# Mutating a nanobody against an iron-sulfur flavoprotein

The target was an iron-sulfur flavoprotein from Methanomicrobia. The site combined helices and loops, with acidic side chains lying beside lysines and small hydrophobic patches. All structures and binding effects here were computed, and none of these nanobodies was made or assayed.

Target sequence: MKIVGISSSPRGKNSNTLKLLDAALEGAEKAGAEVESIDVAKLKVKYCTACNKCQETGVCSIKDDYNGVLEKLLDADGIIWSSPNYITNVTAQLKTVFDRSPLVIHEQLFDGKCGLSLTTAGSDELDFVLGIMDNFMLHCGGNSIGGVGCAVARGPEAMEVAIEKSRDKGKDLVEAIKEKRKYPEQEAVHEAWREHFKYVILANKEQWTHNCDYWIEKGWMKV

Starting nanobody (VHH): EVQLVESGGGLVQPGGSLRLSCAASGFTKDLRYMAWFRQAPGKEREGVSGIRPSSGSTYYADSVKGRFTISSDNAKNTVYLQMNSLRPEDTAVYYCARGLGDPGVTDPELVSPYWGKGTLVTVSS

Co-folded model of the target and the binder:
């Protein structure tokens, strides 16, 4: 079983959010997972150009670090998303990865994967930032077991509690995958997104041939 | 750690046959797309053949169509290239690569960072 953790803070090792990610990865590793951490803030991920070549070919045409990140995410059973709160959102570094992922949402490429989300903020908006990461995972066909947030202004004791919660959440991610945990409310979301993208792909079937071929192979669409 | 290991290269006379193998390890998921590329002396690396293991869909460069056959064994994470009716112009180092994209349209620079070391094929009398 493989779990990939994504860190996205430009502060690197000085990030409070990284403390939560390291704890969650430790918890997952102690539960028997192989873990890997990817710091996307250190990578070259250019802006999406909305060219839609990925829908035609199955790969982004921009020659930078994005395709390597996507390969690792697709090889994982579980994904741990993390970002500090930067202006009521994830960091630009993480958002750029999301923006480069229209293939992932079109083809529901996180189907069968499970994730969790981690954030820190100065004082507020934890649920909003967690929701952005959870929604990306969910709308791309994956499941979420929730997340952990910490408002750093609450002091070091609150941070220690959040670190322990993150370790426990990382362990629970591995257990959720092992037991093939059921998510009936999330399945309803997946069915709605599959229905939506069925129409989108059918409307573009002449050009977006990779989308169409993949959907036929998955049994989600007929010729 | 992720590895792609090619084998089966060698010296063969024109009209001969060779079978190349590419063993993938360190991946936790089945092979998504696998491709064979080759690089002749003084030339750029070019696509030879590709396969989508889940569907069995295949691609062949025009120069090898009808002579080469790509196949996969998903249980072993292994891809094969059967090369028949070999010609001197098939002389090259042959590389396998794991990619995200459709084998018929995959640019070697868009293939993932996972490449093998290559295996030399020499076709000479």
């Amino acid at each position: 079983m493989k779990i990939v953790g994504i860190s996205s803070s430009p502060r690197g090792k000085n990030s409070n959010t990284l403390k939560l990610l390291d704890a969650a990865l430790e918890g997952a590793e102690k539960a028997g997972a192989e873990v890997e951490s990817i710091d996307v803030a250190k990578l070259k991920v250019k802006y999406c150009t909305a060219c839609n070549k990925c829908q035609e070919t199955g790969v982004c045409s921009i020659k930078d670090d994005y395709n390597g990140v996507l390969e690792k995410l697709l090889d994982a059973d579980g994904i741990i998303w993390s970002s500090p709160n930067y202006i009521t959102n994830v960091t630009a570094q993480l958002k750029t990865v999301f923006d480069r992922s229209p293939l992932v949402i079109h083809e529901q490429l996180f189907d069968g994967k499970c994730g969790l989300s981690l954030t820190t903020a100065g004082s507020d908006e934890l649920d909003f930032v967690l929701g952005i990461m959870d929604n990306f995972m969910l709308h791309c066909g994956g499941n979420s077991i929730g997340g952990v947030g910490c408002a750093v202004a609450r002091g070091p004791e609150a941070m220690e509690v959040a670190i322990e919660k993150s370790r426990d959440k990382g362990k629970d991610l591995v257990e959720a995958i092992k037991e093939k945990r059921k998510y009936p409310e999330q399945e309803a979301v997946h069915e709605a997104w599959r229905e939506h993208f069925k129409y989108v792909i059918l409307a573009n079937k002449e050009q977006w041939t990779h989308n169409c071929d993949y959907w036929i192979e998955k049994g989600w669409m007929k010729v | 750690e992720v590895q792609l290991v090619e084998s089966g290269g060698g010296l063969v006379q024109p009209g001969g046959s060779l079978r190349l193998s590419c063993a993938a390890s360190g991946f936790t998921k089945d092979l998504r797309y696998m491709a064979w590329f080759r690089q002749a002396p003084g030339k750029e690396r070019e696509g030879v053949s590709g396969i989508r293991p889940s569907s069995g869909s295949t691609y062949y460069a025009d120069s090898v169509k009808g002579r080469f056959t790509i196949s996969s064994d998903n249980a072993k994470n292994t891809v094969y290239l059967q090369m028949n009716s070999l010609r001197p112009e098939d002389t090259a180092v042959y590389y396998c690569a794991r990619g995200l994209g459709d084998p018929g349209v995959t640019d070697p620079e868009l293939v993932s960072p996972y490449w093998g070391k290559g295996t030399l094929v020499t076709v000479s009398s």

Numbering runs sequentially along each chain, without an antibody scheme. In the starting model, the binder's CDR1 loop lay against target D75 and D77, CDR2 reached target E217, and CDR3 covered target residues from T57 to D75. Each candidate was built from, and compared with, the best design so far, called the template.

## G26→H/G101→L

The first candidate carried G26→H in CDR1 and G101→L in CDR3, and its predicted binding was far weaker. Binder G26 had only grazed target D75, and G101 had skimmed target T57, G58 and V59. The candidate could not be placed reliably, so the template stayed. Glycine fits tight spaces and permits unusual backbone angles, and either position may have needed those properties.

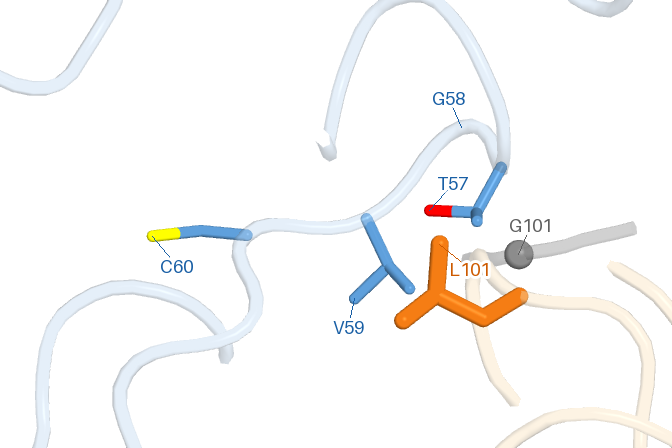
G101→L, overlaid on the template's pose, with the old residue in gray, the new side chain in orange and target T57, G58, V59 and C60 in blue. The close-ups each come from a single predicted structure, whose polar contacts are dashed; the text follows the consensus of the predictions, so the two can differ.

## L100→W

L100→W in CDR3 left predicted binding about the same. The leucine had rested against target V59, N67, L70 and E71, whereas the tryptophan lay against E71 and L74. The larger ring apparently traded one patch for another, and the template was kept.

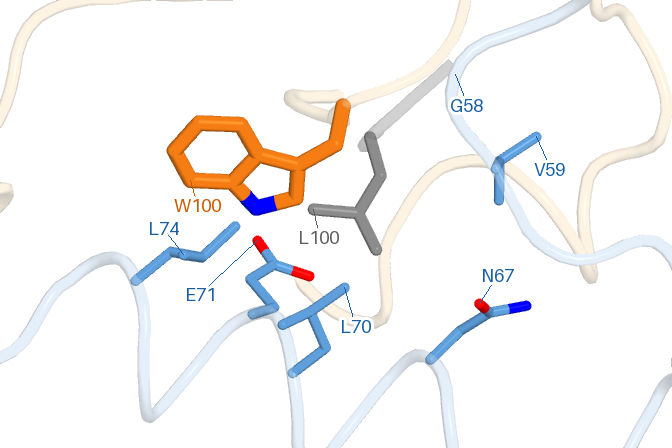
L100→W among target V59, N67, L70, E71 and L74.

## T28→H

T28→H in CDR1 was computed to be favorable. Like threonine, histidine touched target K2 and hydrogen-bonded to target D75, but it also formed a hydrogen bond with target E34. The longer reach of its polar ring may explain the gain. This candidate became the template.

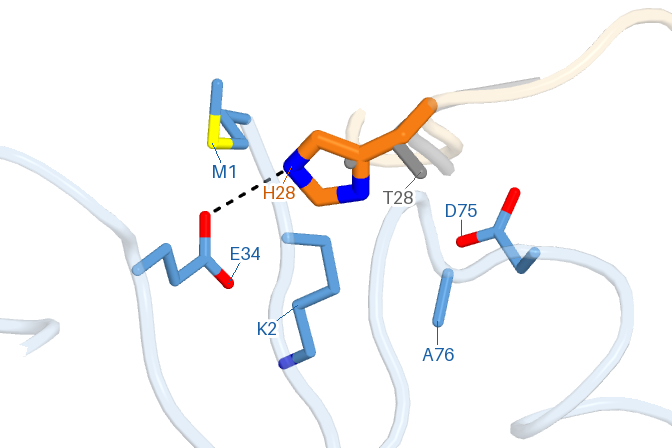
T28→H beside target K2, E34 and D75.

## R32→F/R98→N

Combining R32→F in CDR1 with R98→N in CDR3 brought a large predicted loss. In the template, binder R32 had touched target L74 and formed a salt bridge with target E107, while binder R98 paired with target E71 and D75. No dependable binding arrangement emerged for the candidate, which was dropped. Removing positive charge from an acidic surface was a likely cause, though neither mutation was examined alone.

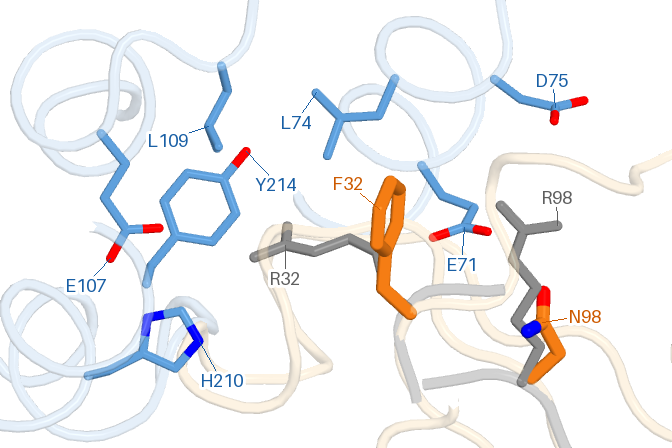
R32→F/R98→N, overlaid on the template's pose, near target E71, L74, D75 and E107.

## R52→Y/L110→V

R52→Y in CDR2 and L110→V in CDR3 were together expected to hurt binding. Tyrosine replaced the arginine's salt bridge to target E217 with a hydrogen bond to target H210. Valine kept the leucine's contacts with target S61 and K63, adding contact with V59 and a backbone hydrogen bond to N67. Elsewhere, binder R32 left target L74. The lost charge pair may have outweighed the additions, and neither mutation was kept.

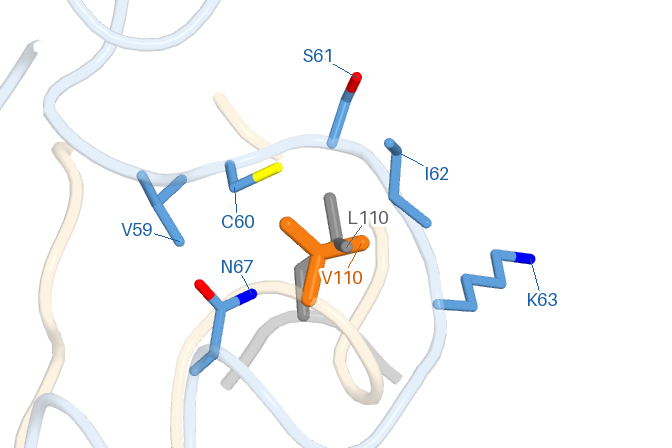
L110→V near target V59, S61, K63 and N67.

## L100→W/D102→G

With L100→W and D102→G together in CDR3, predicted binding was stronger. Tryptophan retained the leucine's contacts with target V59, N67 and E71, reached G68, and hydrogen-bonded to E71. Glycine gave up the aspartate's packing against target T57 and H210 but preserved the backbone hydrogen bond to T57. Binder S112 gained a hydrogen bond to target E71, while binder F27, V105 and Y114 lost contacts.

Tryptophan alone had made little difference in the starting design, so glycine may have let the loop seat the ring better. Both mutations entered the template.

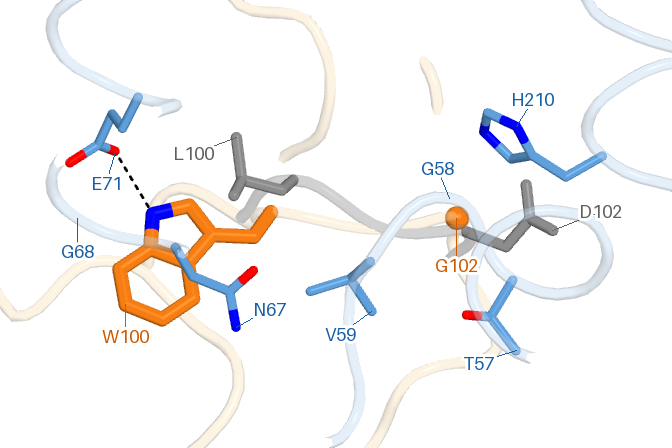
L100→W/D102→G with target T57, V59, N67, G68, E71 and H210.

## Y33→S/T106→I

The pairing of Y33→S in CDR1 with T106→I in CDR3 was computed to be roughly neutral. Serine lost the tyrosine's packing and hydrogen bond with target H210, but binder R52 picked up a hydrogen bond to that histidine, perhaps compensating. Binder H28 and K29 lost backbone hydrogen bonds to target D75. Neither residue at binder position 106 made lasting contact with the target. The template was unchanged.

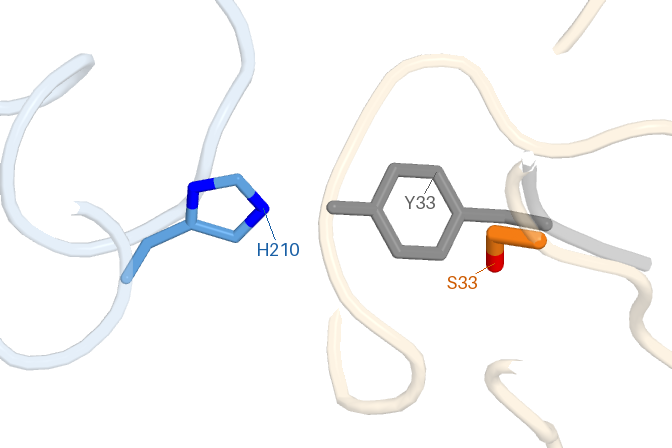
Y33→S beside target H210.

## H28→T

The reversion H28→T was computed to be strongly unfavorable. Histidine had engaged target K2, E34 and D75, and without it the model settled on no trustworthy pose. Losing the E34 hydrogen bond may have contributed, but threonine had been tolerated in the starting design, so the contacts did not explain the size of the drop. The template retained histidine.

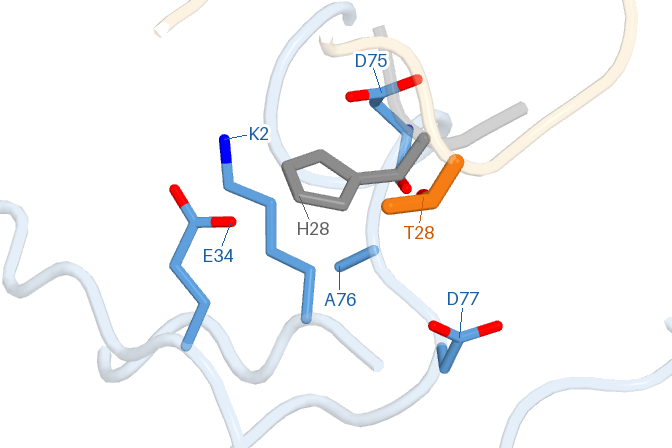
H28→T near target K2, E34, D75 and D77.

## H28→T/T106→I

H28→T combined with T106→I gave a predicted gain. Threonine hydrogen-bonded to the backbone of target D75, giving up the histidine's contacts with target K2 and E34. Binder I106 had no persistent target contact, although neighboring V105 regained its contact with target T57. Binder K29, R98 and L110 lost some of their interactions.

Only T106→I separated this candidate from the previous one, so it mattered in this background, for reasons the contacts left unclear. An effect on the shape of CDR3 was one possibility. Both mutations were carried forward.

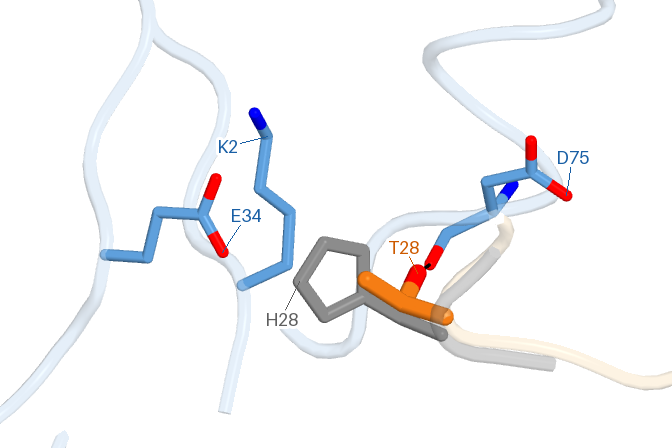
H28→T with target K2, E34 and D75.

## S55→R

Predicted binding weakened with S55→R in CDR2. Serine had just brushed target E217, and arginine lay against it without forming a salt bridge. Confining a long, charged side chain without pairing its charge may have cost more than the contact returned. The mutation was discarded.

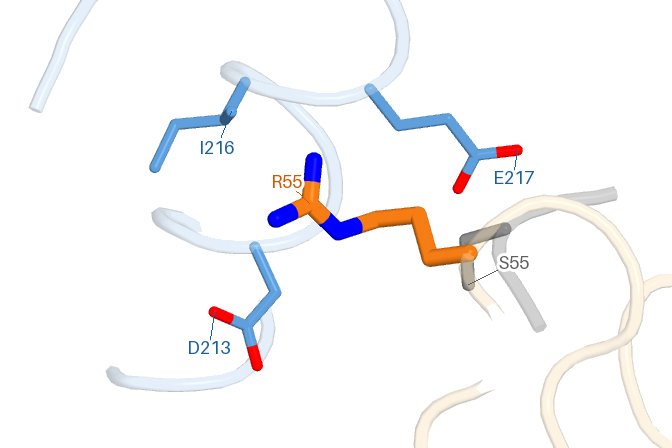
S55→R near target D213, I216 and E217.

## Y33→N/D107→E

Y33→N in CDR1 with D107→E in CDR3 was expected to hurt binding severely. Asparagine lost the tyrosine's hold on target H210, and glutamate did not maintain the aspartate's salt bridge with target K63. Binder R52 again hydrogen-bonded to target H210.

Because an earlier candidate had tolerated losing Y33, the broken salt bridge was the likelier cause, although neither mutation was isolated. Glutamate has the same charge as aspartate, but its extra carbon can misplace that charge. The template stood.

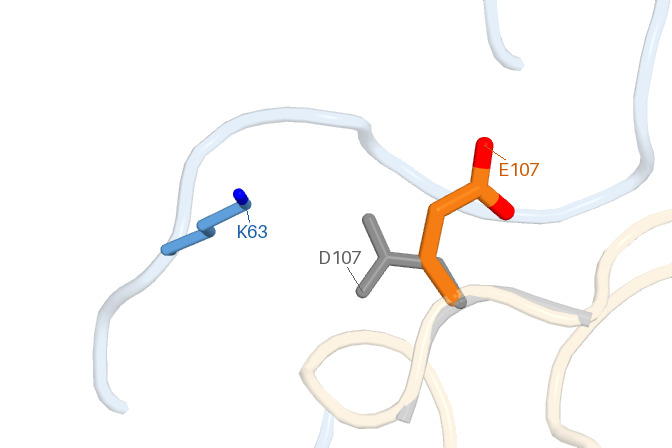
D107→E beside target K63.

## S54→Q

S54→Q in CDR2 produced no clear predicted change. The serine's hydrogen bond to target E217 gave way to a glancing contact, while binder K29 and R32 gained packing against target D77 and L74, respectively. These shifts may have offset one another, and the template kept serine.

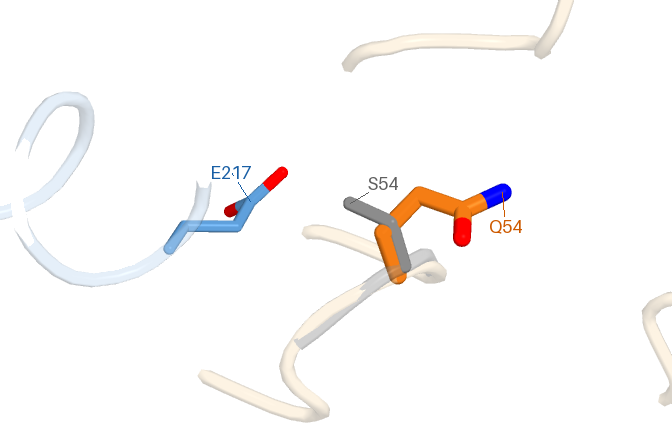
S54→Q beside target E217.

## W100→L

Reverting with W100→L resulted in a predicted loss. Leucine touched target V59, N67, L70 and E71, but lacked the tryptophan's G68 contact and hydrogen bond to E71. Binder Y33 and S112 also lost hydrogen bonds, although binder R32 and G101 gained interactions. The comparison supported tryptophan in this glycine-containing loop, plausibly because its ring offers both a broad surface and a hydrogen-bond donor. W100 stayed in the template.

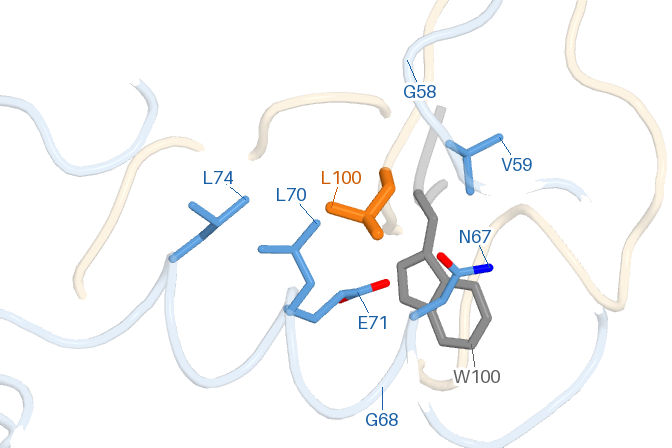
W100→L among target V59, N67, G68, L70 and E71.

## T28→S

With T28→S, predicted binding was much weaker. Serine kept the threonine's hydrogen bond to the backbone of target D75, and binder S54 gained packing against target E217, so the contacts did not account for the result. Threonine's extra methyl group may have helped shape CDR1 in this template, which was retained.

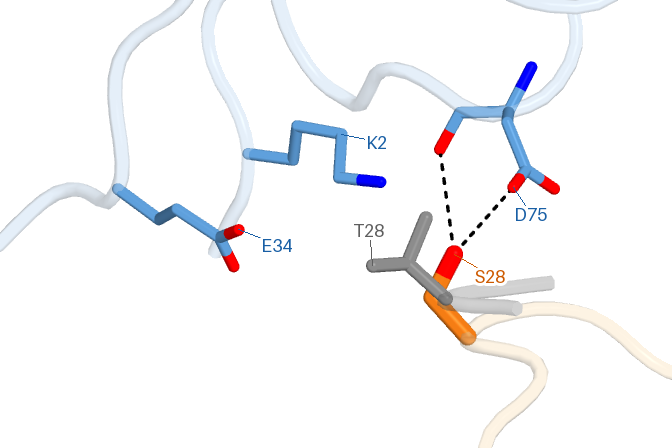
T28→S near target K2, E34 and D75.

## L110→D

L110→D in CDR3 was computed to be highly unfavorable. Leucine had leaned against target K63, and the aspartate candidate could not be positioned with confidence. An acid might seem a natural partner for lysine, but much of lysine's side chain is hydrocarbon. This position probably suited a nonpolar residue, consistent with valine preserving the contact earlier. Leucine was kept.

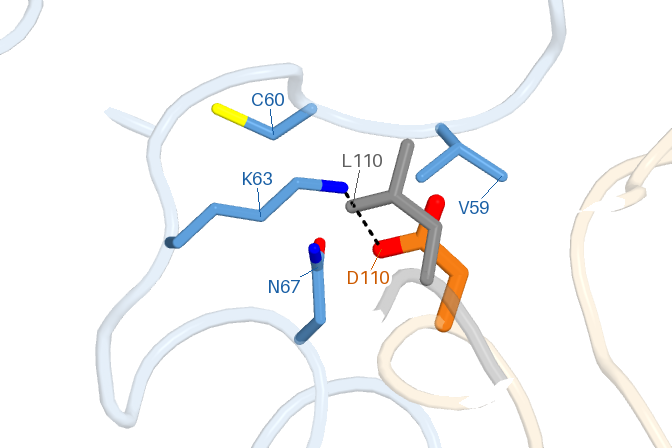
L110→D near target V59, C60, K63 and N67.

## The final design

The best design was the template produced by H28→T/T106→I, which differed from the start by L100→W/D102→G/T106→I. Its predicted binding was far stronger than the starting nanobody's, although confidence in the modelled interface was only moderate.

Final sequence: EVQLVESGGGLVQPGGSLRLSCAASGFTKDLRYMAWFRQAPGKEREGVSGIRPSSGSTYYADSVKGRFTISSDNAKNTVYLQMNSLRPEDTAVYYCARGWGGPGVIDPELVSPYWGKGTLVTVSS

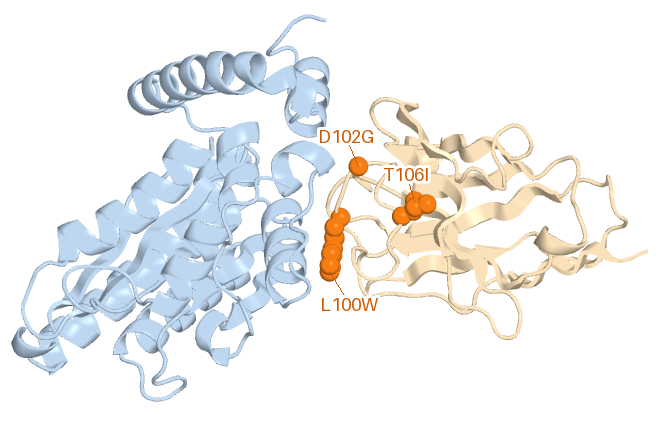
The final complex, with the target in pale blue, the binder in pale orange and the side chains that differ from the start as orange spheres.

## What this target wants from a binder

The predictions favored an interface centered on CDR3. Binder W100 covered target V59, N67, G68 and E71, and was preferred when accompanied by G102, whose backbone bonded to target T57. Around this core, the favored designs matched charges: binder R98 with target E71 and D75, binder K29 with target D77, binder R52 with target E217, and binder D107 with target K63. Support for those pairs came from contacts and, except for K29, from double mutations, so their individual worth remained uncertain.

The models also favored nonpolar leucine at binder position 110, against target K63. Binder position 28, beside target D75, depended on context: histidine was preferred alongside T106, while threonine did well alongside I106.

The predictions argued against enlarging binder G26 and G101 together, removing the salt-bridging arginines, or placing aspartate at 110 or arginine at 55. Even a conservative swap such as T28→S carried a large predicted loss, and the same mutation could fare very differently in another sequence background.